# Minibinder variants against a Providencia XRE family transcriptional regulator

Target, the XRE family transcriptional regulator: MEIEKYKYSLSIGKKIKTIRLQKGLSGEALSKMTGISQQQISRFERGINRIDVESLAKFANAFNINVVFLLSDYDKNIFIASTLVI

Starting minibinder: SRLKRRILRAGRAVFRIYDQFTADTLADIEEAGGEDAEEQLADTRRRAAGLYRQAFQLFLASYNAAPD

Nothing was measured in a lab; every structure and outcome was computed by a predictive model.

## p.Arg6Phe

Binder Arg6, on helix 1, hydrogen-bonded to target Asn77, lay against Ile80 and sat near the like-charged Lys76. Our model suggested that p.Arg6Phe hindered recognition of the target, so the starting design remained the running best. The mutant had no reliable pose. Losing the hydrogen bond may have outweighed any relief from charge repulsion.

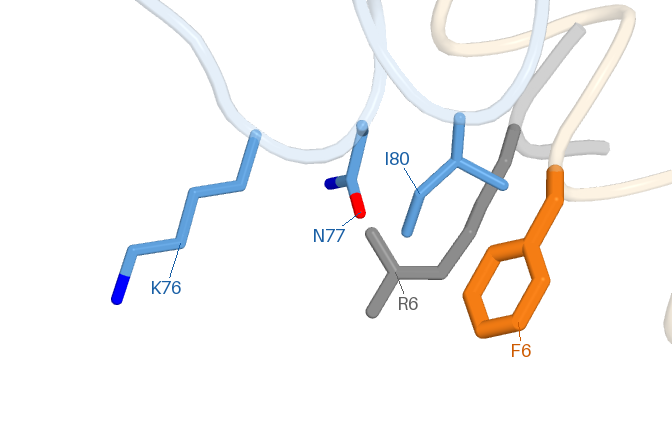
p.Arg6Phe beside target Lys76, Asn77 and Ile80, with the old side chain gray, the new one orange and target residues blue. Each close-up shows one of several predicted models, with close polar atoms joined by dashes; the text counts only contacts that most of the models share.

## p.Val14Phe, p.Ile17Pro and p.Leu58Gln

Binder Val14 touched target Val68, Leu71 and Ile78; Ile17 touched target Tyr8, Leu71 and Tyr74; and Leu58, on helix 2, touched target Asn66, Val68, Phe69 and Val85. The variant was predicted to bind far less tightly than the running best. It could not be placed confidently. Crowding, a helix-breaking proline and a polar group on a greasy surface were all plausible causes.

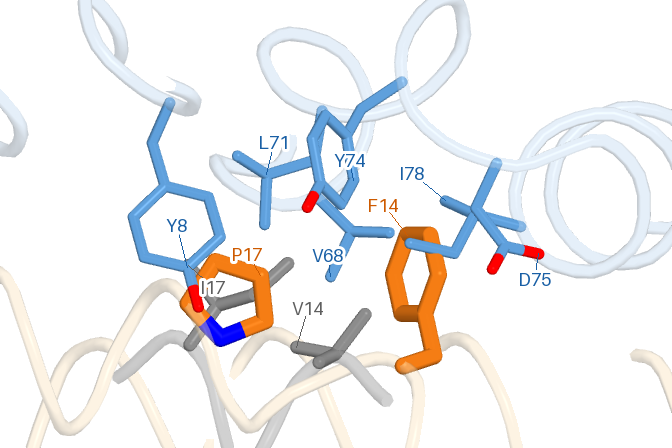
p.Val14Phe and p.Ile17Pro, overlaid on the earlier pose near target Tyr8, Val68 and Leu71.

## p.Leu3Ala, p.Asp24Tyr and p.Ala48Leu

Binder Leu3 rested on target Leu84, Asp24 formed a salt bridge with target Arg50, and Ala48 grazed target Val53. Together the substitutions probably impaired binding, as modelled. The new contacts were uncertain, and the loss of Asp24's charge could not be separated from the other changes.

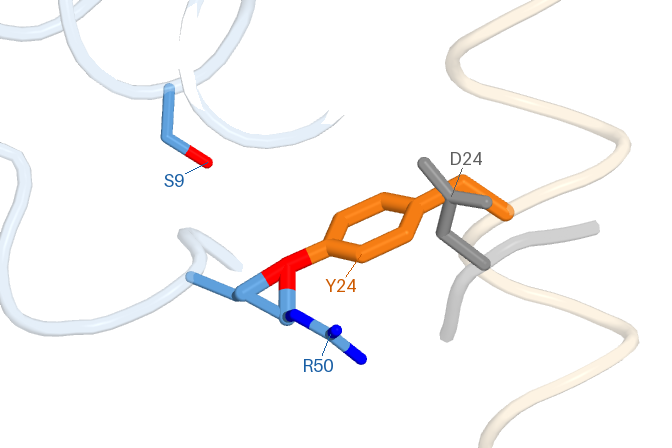
p.Asp24Tyr with target Ser9 and Arg50.

## p.Tyr18Met, p.Leu51Tyr and p.Ser62Ile

Binder Tyr18 met target Val67 and Leu71, and Leu51 met target Ala57 and Val67. Binder Ser62 touched target Ala81 and Leu84, hydrogen-bonding to the Ala81 backbone. This set was best thought of as a downgrade to predicted binding. No dependable pose emerged. Removing the serine hydroxyl or reshaping either contact with Val67 could have been responsible.

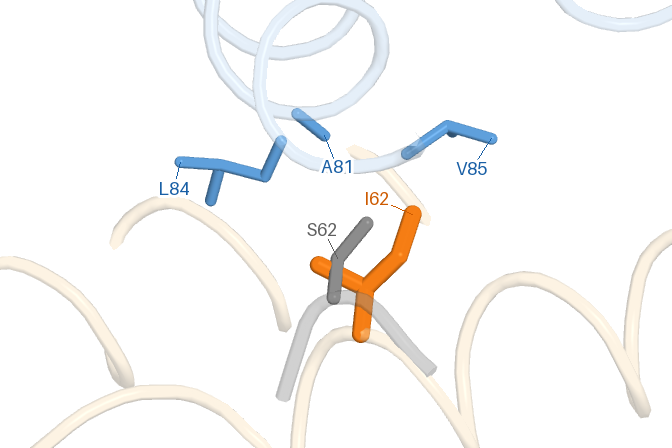
p.Ser62Ile near target Ala81, Leu84 and Val85.

## p.Asp24Ser

Binder Asp24 lay against target Arg50 and paired with its charge. Against the running best, p.Asp24Ser was logged as about equivalent in predicted binding, and it was not kept. Ser24 hydrogen-bonded to Arg50, and binder Gln20 gained a hydrogen bond to target Tyr8. These bonds may have offset the lost salt bridge.

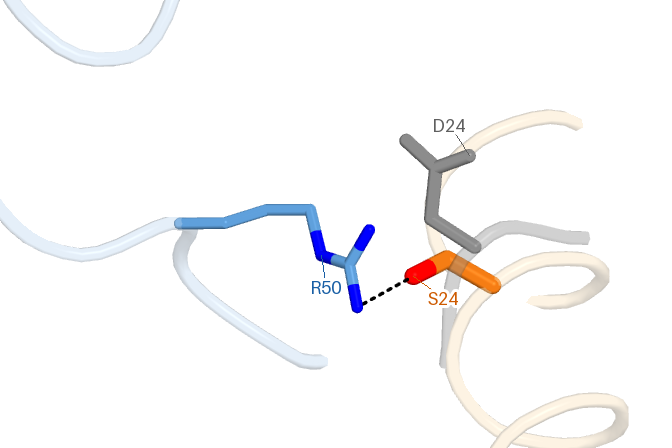
p.Asp24Ser beside target Arg50.

## p.Val14Ile

Binder Val14 sat among target Val68, Leu71 and Ile78. Our model suggested that p.Val14Ile severely hindered recognition of the target. The mutant's placement was unresolved. Isoleucine adds only one methylene group, so this hydrophobic site seemed to have little spare room.

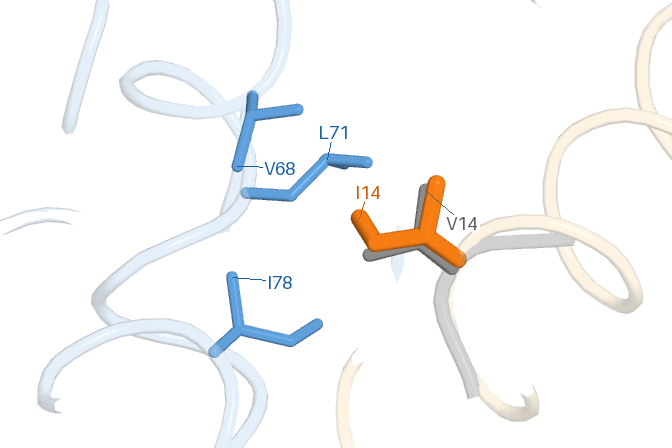
p.Val14Ile among target Val68, Leu71 and Ile78.

## p.Asp24Asn, p.Leu51Ala and p.Phe59Leu

Binder Asp24 paired with target Arg50, Leu51 contacted target Ala57 and Val67, and Phe59 contacted target Val68 and Ala81. The variant was expected to bind much less tightly than the running best. Its contacts could not be assigned. Since position 24 had tolerated an uncharged serine, shrinking the hydrophobic side chains seemed the likelier cause.

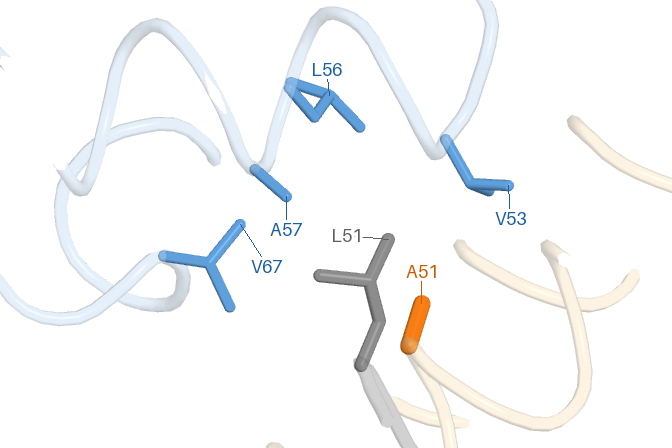
p.Leu51Ala with target Val53, Leu56, Ala57 and Val67.

## p.Ile17Phe

Binder Ile17 nestled against target Tyr8, Leu71 and Tyr74. By the prediction, p.Ile17Phe probably impaired binding greatly. There was no trustworthy pose to inspect. The side chain stayed hydrophobic, so the size and rigidity of the ring were the likely problem.

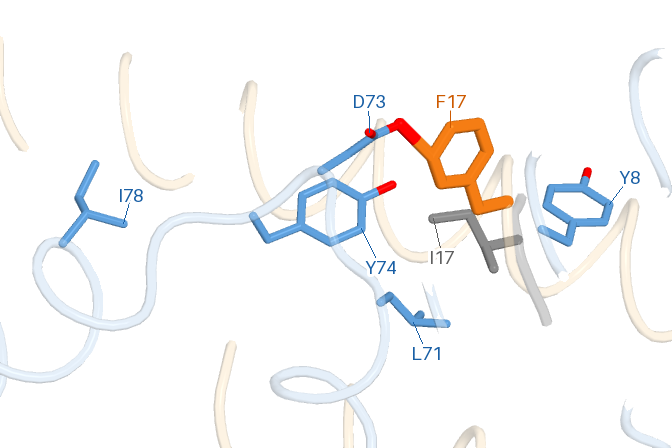
p.Ile17Phe near target Tyr8, Leu71 and Tyr74.

## p.Leu51Gln

Binder Leu51 covered target Ala57 and Val67. The p.Leu51Gln substitution amounted to a large downgrade in predicted binding. The model settled on no clear arrangement. An amide is costly to bury without hydrogen-bond partners, which may explain why it suited this nonpolar patch poorly.

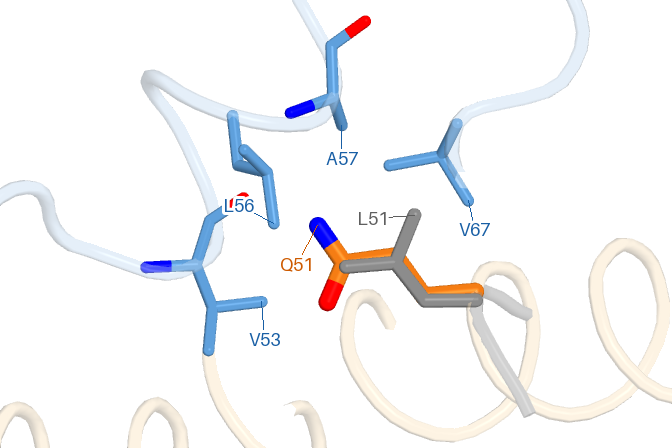
p.Leu51Gln, overlaid on the earlier pose near target Val53, Leu56, Ala57 and Val67.

## p.Leu3Val, p.Phe21Tyr and p.Arg47Tyr

Binder Leu3 touched target Leu84; Phe21 lay among target Tyr8, Ile12, Ile51 and Leu56; and Arg47 leaned on target Glu54. The computed comparison with the running best read far worse. The pose was uncertain. Burying a hydroxyl at position 21 was one possible cost, but no substitution was tested alone.

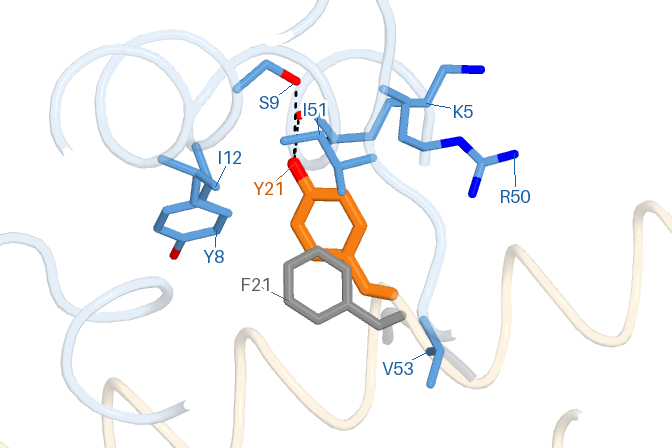
p.Phe21Tyr among target Tyr8, Ile12, Ile51 and Val53.

## p.Phe21Ser, p.Ala55Gly and p.Leu58Met

Binder Phe21 contacted target Tyr8, Ile12, Ile51 and Leu56. Binder Ala55 brushed target Asn66 and Val68, which Leu58 covered along with target Phe69 and Val85. Our model suggested that these substitutions strongly hindered recognition. It offered no reliable contacts. Serine may have stripped away hydrophobic packing, and glycine may have loosened helix 2.

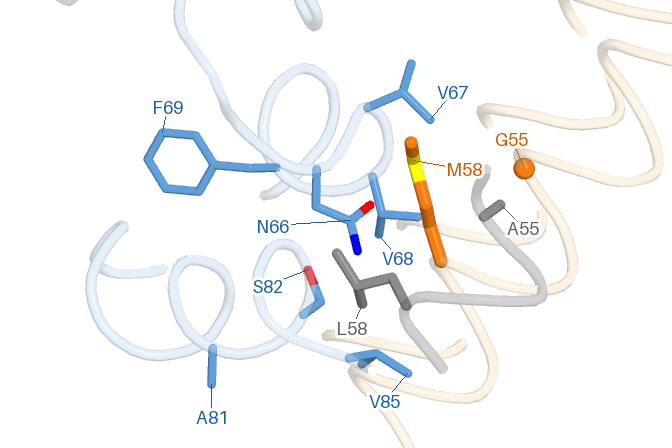
p.Leu58Met and p.Ala55Gly near target Asn66, Val68, Phe69 and Val85.

## p.Asp28Gly, p.Ala48Glu and p.Leu58Ala

Binder Asp28 made a salt bridge with target Arg50, Ala48 just reached target Val53, and Leu58 spanned target Asn66, Val68, Phe69 and Val85. The variant was predicted to bind less tightly than the running best. Its geometry remained unclear. Losing the salt bridge or the leucine's bulk could have contributed, as could the new charge near Val53.

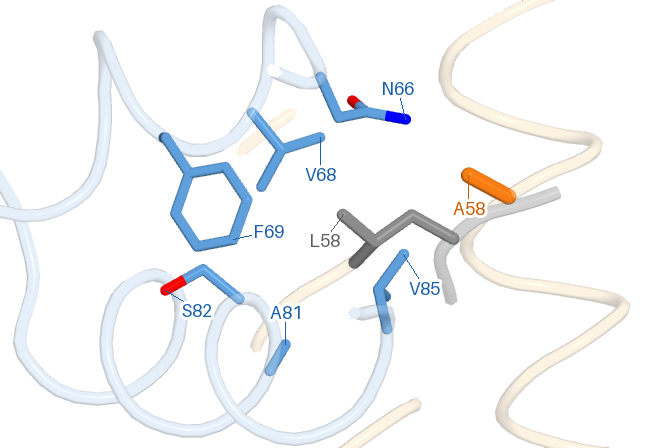
p.Leu58Ala with target Asn66, Val68, Phe69 and Val85.

## p.Leu51Ile

Binder Leu51 pressed against target Ala57 and Val67. As modelled, p.Leu51Ile probably impaired binding severely. No convincing pose was found. Isoleucine matches leucine in size but branches nearer the backbone, so this site apparently depended on shape as well as hydrophobicity.

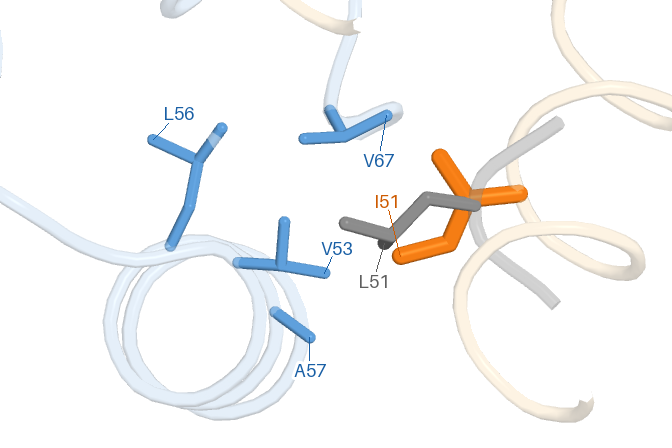
p.Leu51Ile beside target Val53, Leu56, Ala57 and Val67.

## p.Arg6His, p.Ala10Ser and p.Gln54Ser

Binder Arg6 hydrogen-bonded to target Asn77 and touched Ile80, while Ala10 met target Asn77 and Ile78. Binder Gln54 hydrogen-bonded to the target's Val67 backbone and, through its own backbone, to Asn66. The set counted as a downgrade to predicted binding. The new contacts were undetermined, but shorter side chains at 6 and 54 may have failed to reach their partners.

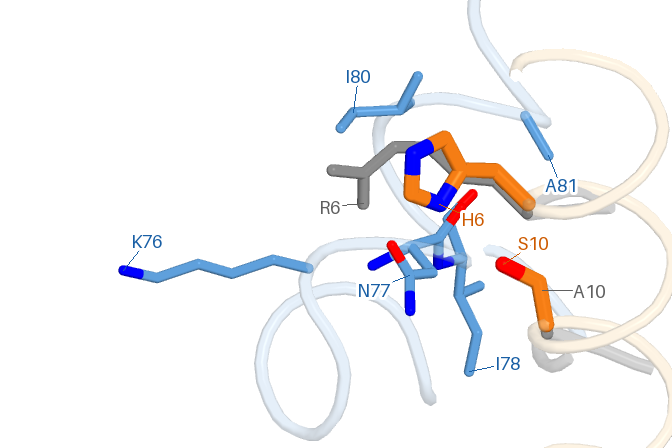
p.Arg6His and p.Ala10Ser near target Lys76, Asn77, Ile78 and Ile80.

## p.Ile7Trp

Binder Ile7 rested on target Ala81 and Leu84. The prediction for p.Ile7Trp was logged as far worse than the running best, still the starting design. The mutant could not be positioned reliably. The indole ring was perhaps too bulky for this contact.

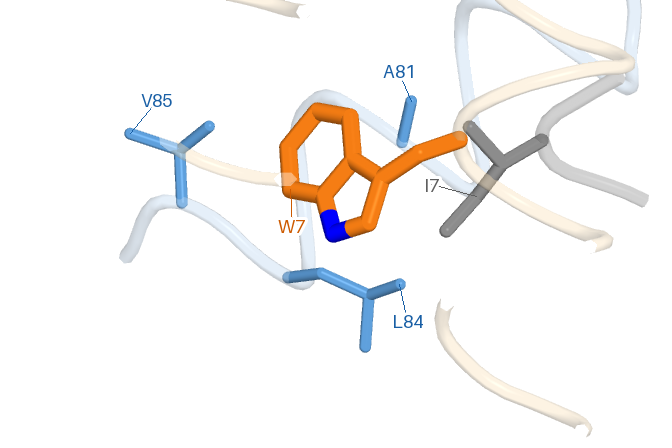
p.Ile7Trp with target Ala81, Leu84 and Val85.

## p.Arg47Thr

Binder Arg47, on helix 2, lay against target Glu54. Our model suggested that p.Arg47Thr greatly enhanced recognition of the target, and the mutant became the running best. Thr47 touched target Val53 and Glu54 and hydrogen-bonded to Glu54, as did the backbone of binder Thr44.

Despite its complementary charge, arginine had shown no salt bridge. Threonine probably fitted better because its compact side chain offered both a methyl group for nonpolar contact and a hydroxyl for the glutamate.

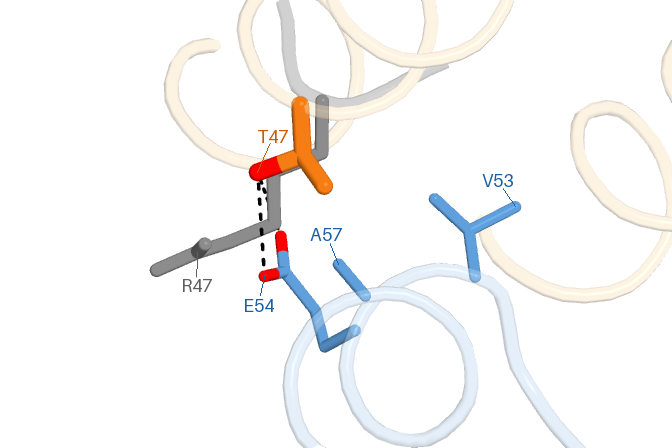
p.Arg47Thr beside target Val53, Glu54 and Ala57.

## p.Arg6Ala, p.Ala10Lys and p.Gln20Glu

In the Thr47 design, binder Arg6 touched target Asn77 and Ile80 near Lys76, Ala10 touched target Asn77 and Ile78, and Gln20 touched target Tyr8. The variant was expected to bind far less tightly than the running best and was dropped.

The pose shifted. Ala6 made no steady contact, Lys10 met target Tyr74, and Glu20 formed a salt bridge with target Lys7 and a hydrogen bond with Tyr8. Binder Phe21 and Thr44 gained contacts around target Val53, but Ile7 lost target Leu84, and Val14 lost target Leu71 and Ile78. The lost hydrophobic packing may have outweighed the gains.

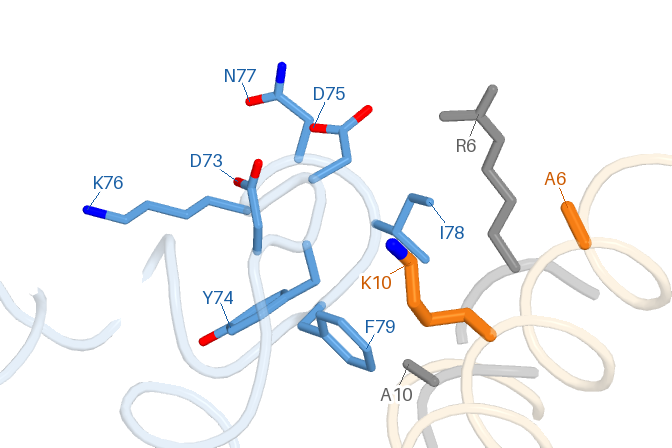
p.Ala10Lys and p.Arg6Ala near target Tyr74, Lys76, Asn77 and Ile78.

## p.Ala13Arg, p.Phe21Ile and p.Phe59Ile

Binder Ala13 had no consistent target contact. Phe21 met target Tyr8, Ile12, Ile51 and Leu56, and Phe59 met target Val68 and Ala81. By the prediction, these substitutions probably improved binding, and they joined Thr47 in the running best.

The binder moved on the target. Arg13 still had no steady partner, Ile21 lay on target Asp52 and Val53, and Ile59 lay on target Val68 and Phe79. Binder Val14, Thr44 and Ser62 gained target Ser72, Val53 and Phe79, respectively, while Ile7 left target Leu84 and Ala10 left target Asn77 and Ile78. Smaller hydrophobic side chains may have let the helices seat better, though no single substitution could be credited.

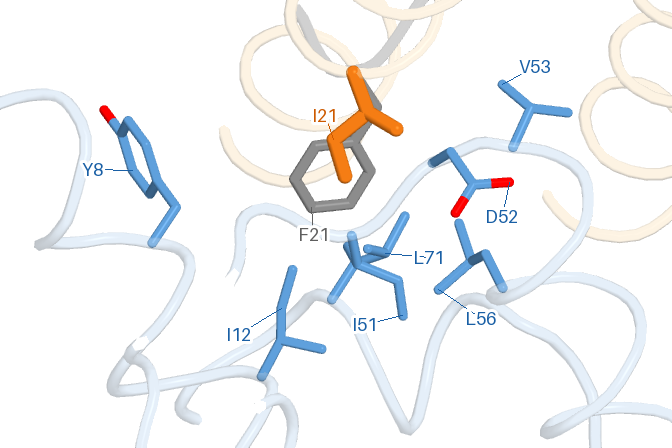
p.Phe21Ile among target Tyr8, Ile12, Asp52 and Val53.

## p.Leu3Ala, p.Ile7Arg and p.Ala65Phe

In the shifted pose, binder Ile7 rested on target Ile78, which binder Leu3 only grazed, and Ala65 skimmed target Ile80. Against the running best, the computed result was far worse, and the mutant was not kept.

Ala3 had no lasting contact, Arg7 touched target Phe79 and hydrogen-bonded to Ser82, and Phe65 met target Thr83. Binder Ser62 lost its hydrogen bond to the target's Ile80 backbone. That loss, or placing a charge at hydrophobic position 7, may have cost more than the new contacts returned.

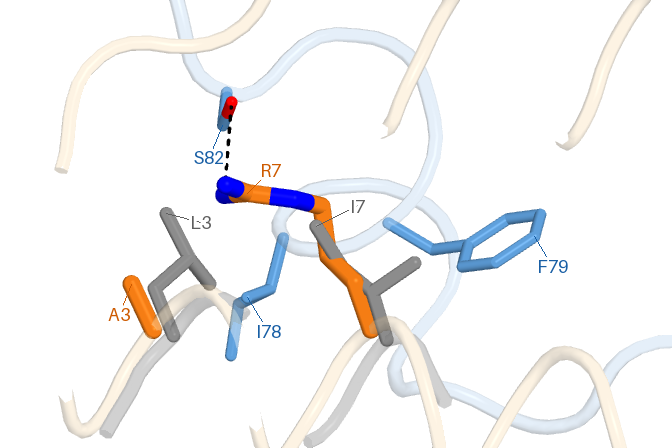
p.Ile7Arg and p.Leu3Ala near target Ile78, Phe79 and Ser82.

## Final design: p.Ala13Arg, p.Phe21Ile, p.Arg47Thr and p.Phe59Ile

The overall best design carried these four substitutions. It had a confidently modelled interface and was predicted to bind far better than the start.

Final sequence: SRLKRRILRAGRRVFRIYDQITADTLADIEEAGGEDAEEQLADTRRTAAGLYRQAFQLILASYNAAPD

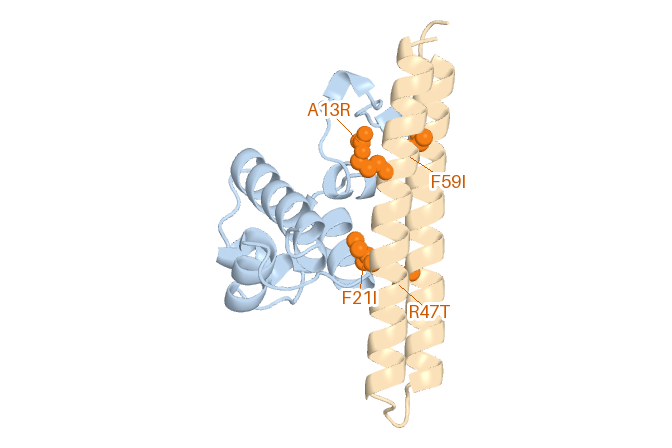
The whole final complex, with the target pale blue, the binder pale orange and side chains that differ from the start as orange spheres.

## What this target wanted from a binder

The predictions favored a closely fitted hydrophobic face across both helices. Binder Val14, Tyr18, Leu51, Leu58 and Ile59 covered the patch around target Val67, Val68 and Leu71, flanked by Ile17 on target Tyr8 and Ile7 on target Ile78. Single substitutions gave the clearest support for keeping binder Ile7, Val14, Ile17 and Leu51. Isoleucines at 21 and 59 were favored as a set with Arg13.

Among polar contacts, the predictions favored a compact hydrogen-bonding threonine at binder position 47, facing target Val53 and Glu54. Binder Asp24 and Asp28 paired with target Arg50, although serine served about as well at 24. Binder Thr25 and Ser62 hydrogen-bonded to the target backbone but were never varied alone.

In the starting design, the predictions disfavored aromatic replacements at 6, 7 and 17, even slightly more bulk at 14, and a polar or differently branched side chain at 51. Later mutants suggested avoiding new polar contacts that came at the expense of existing hydrophobic packing.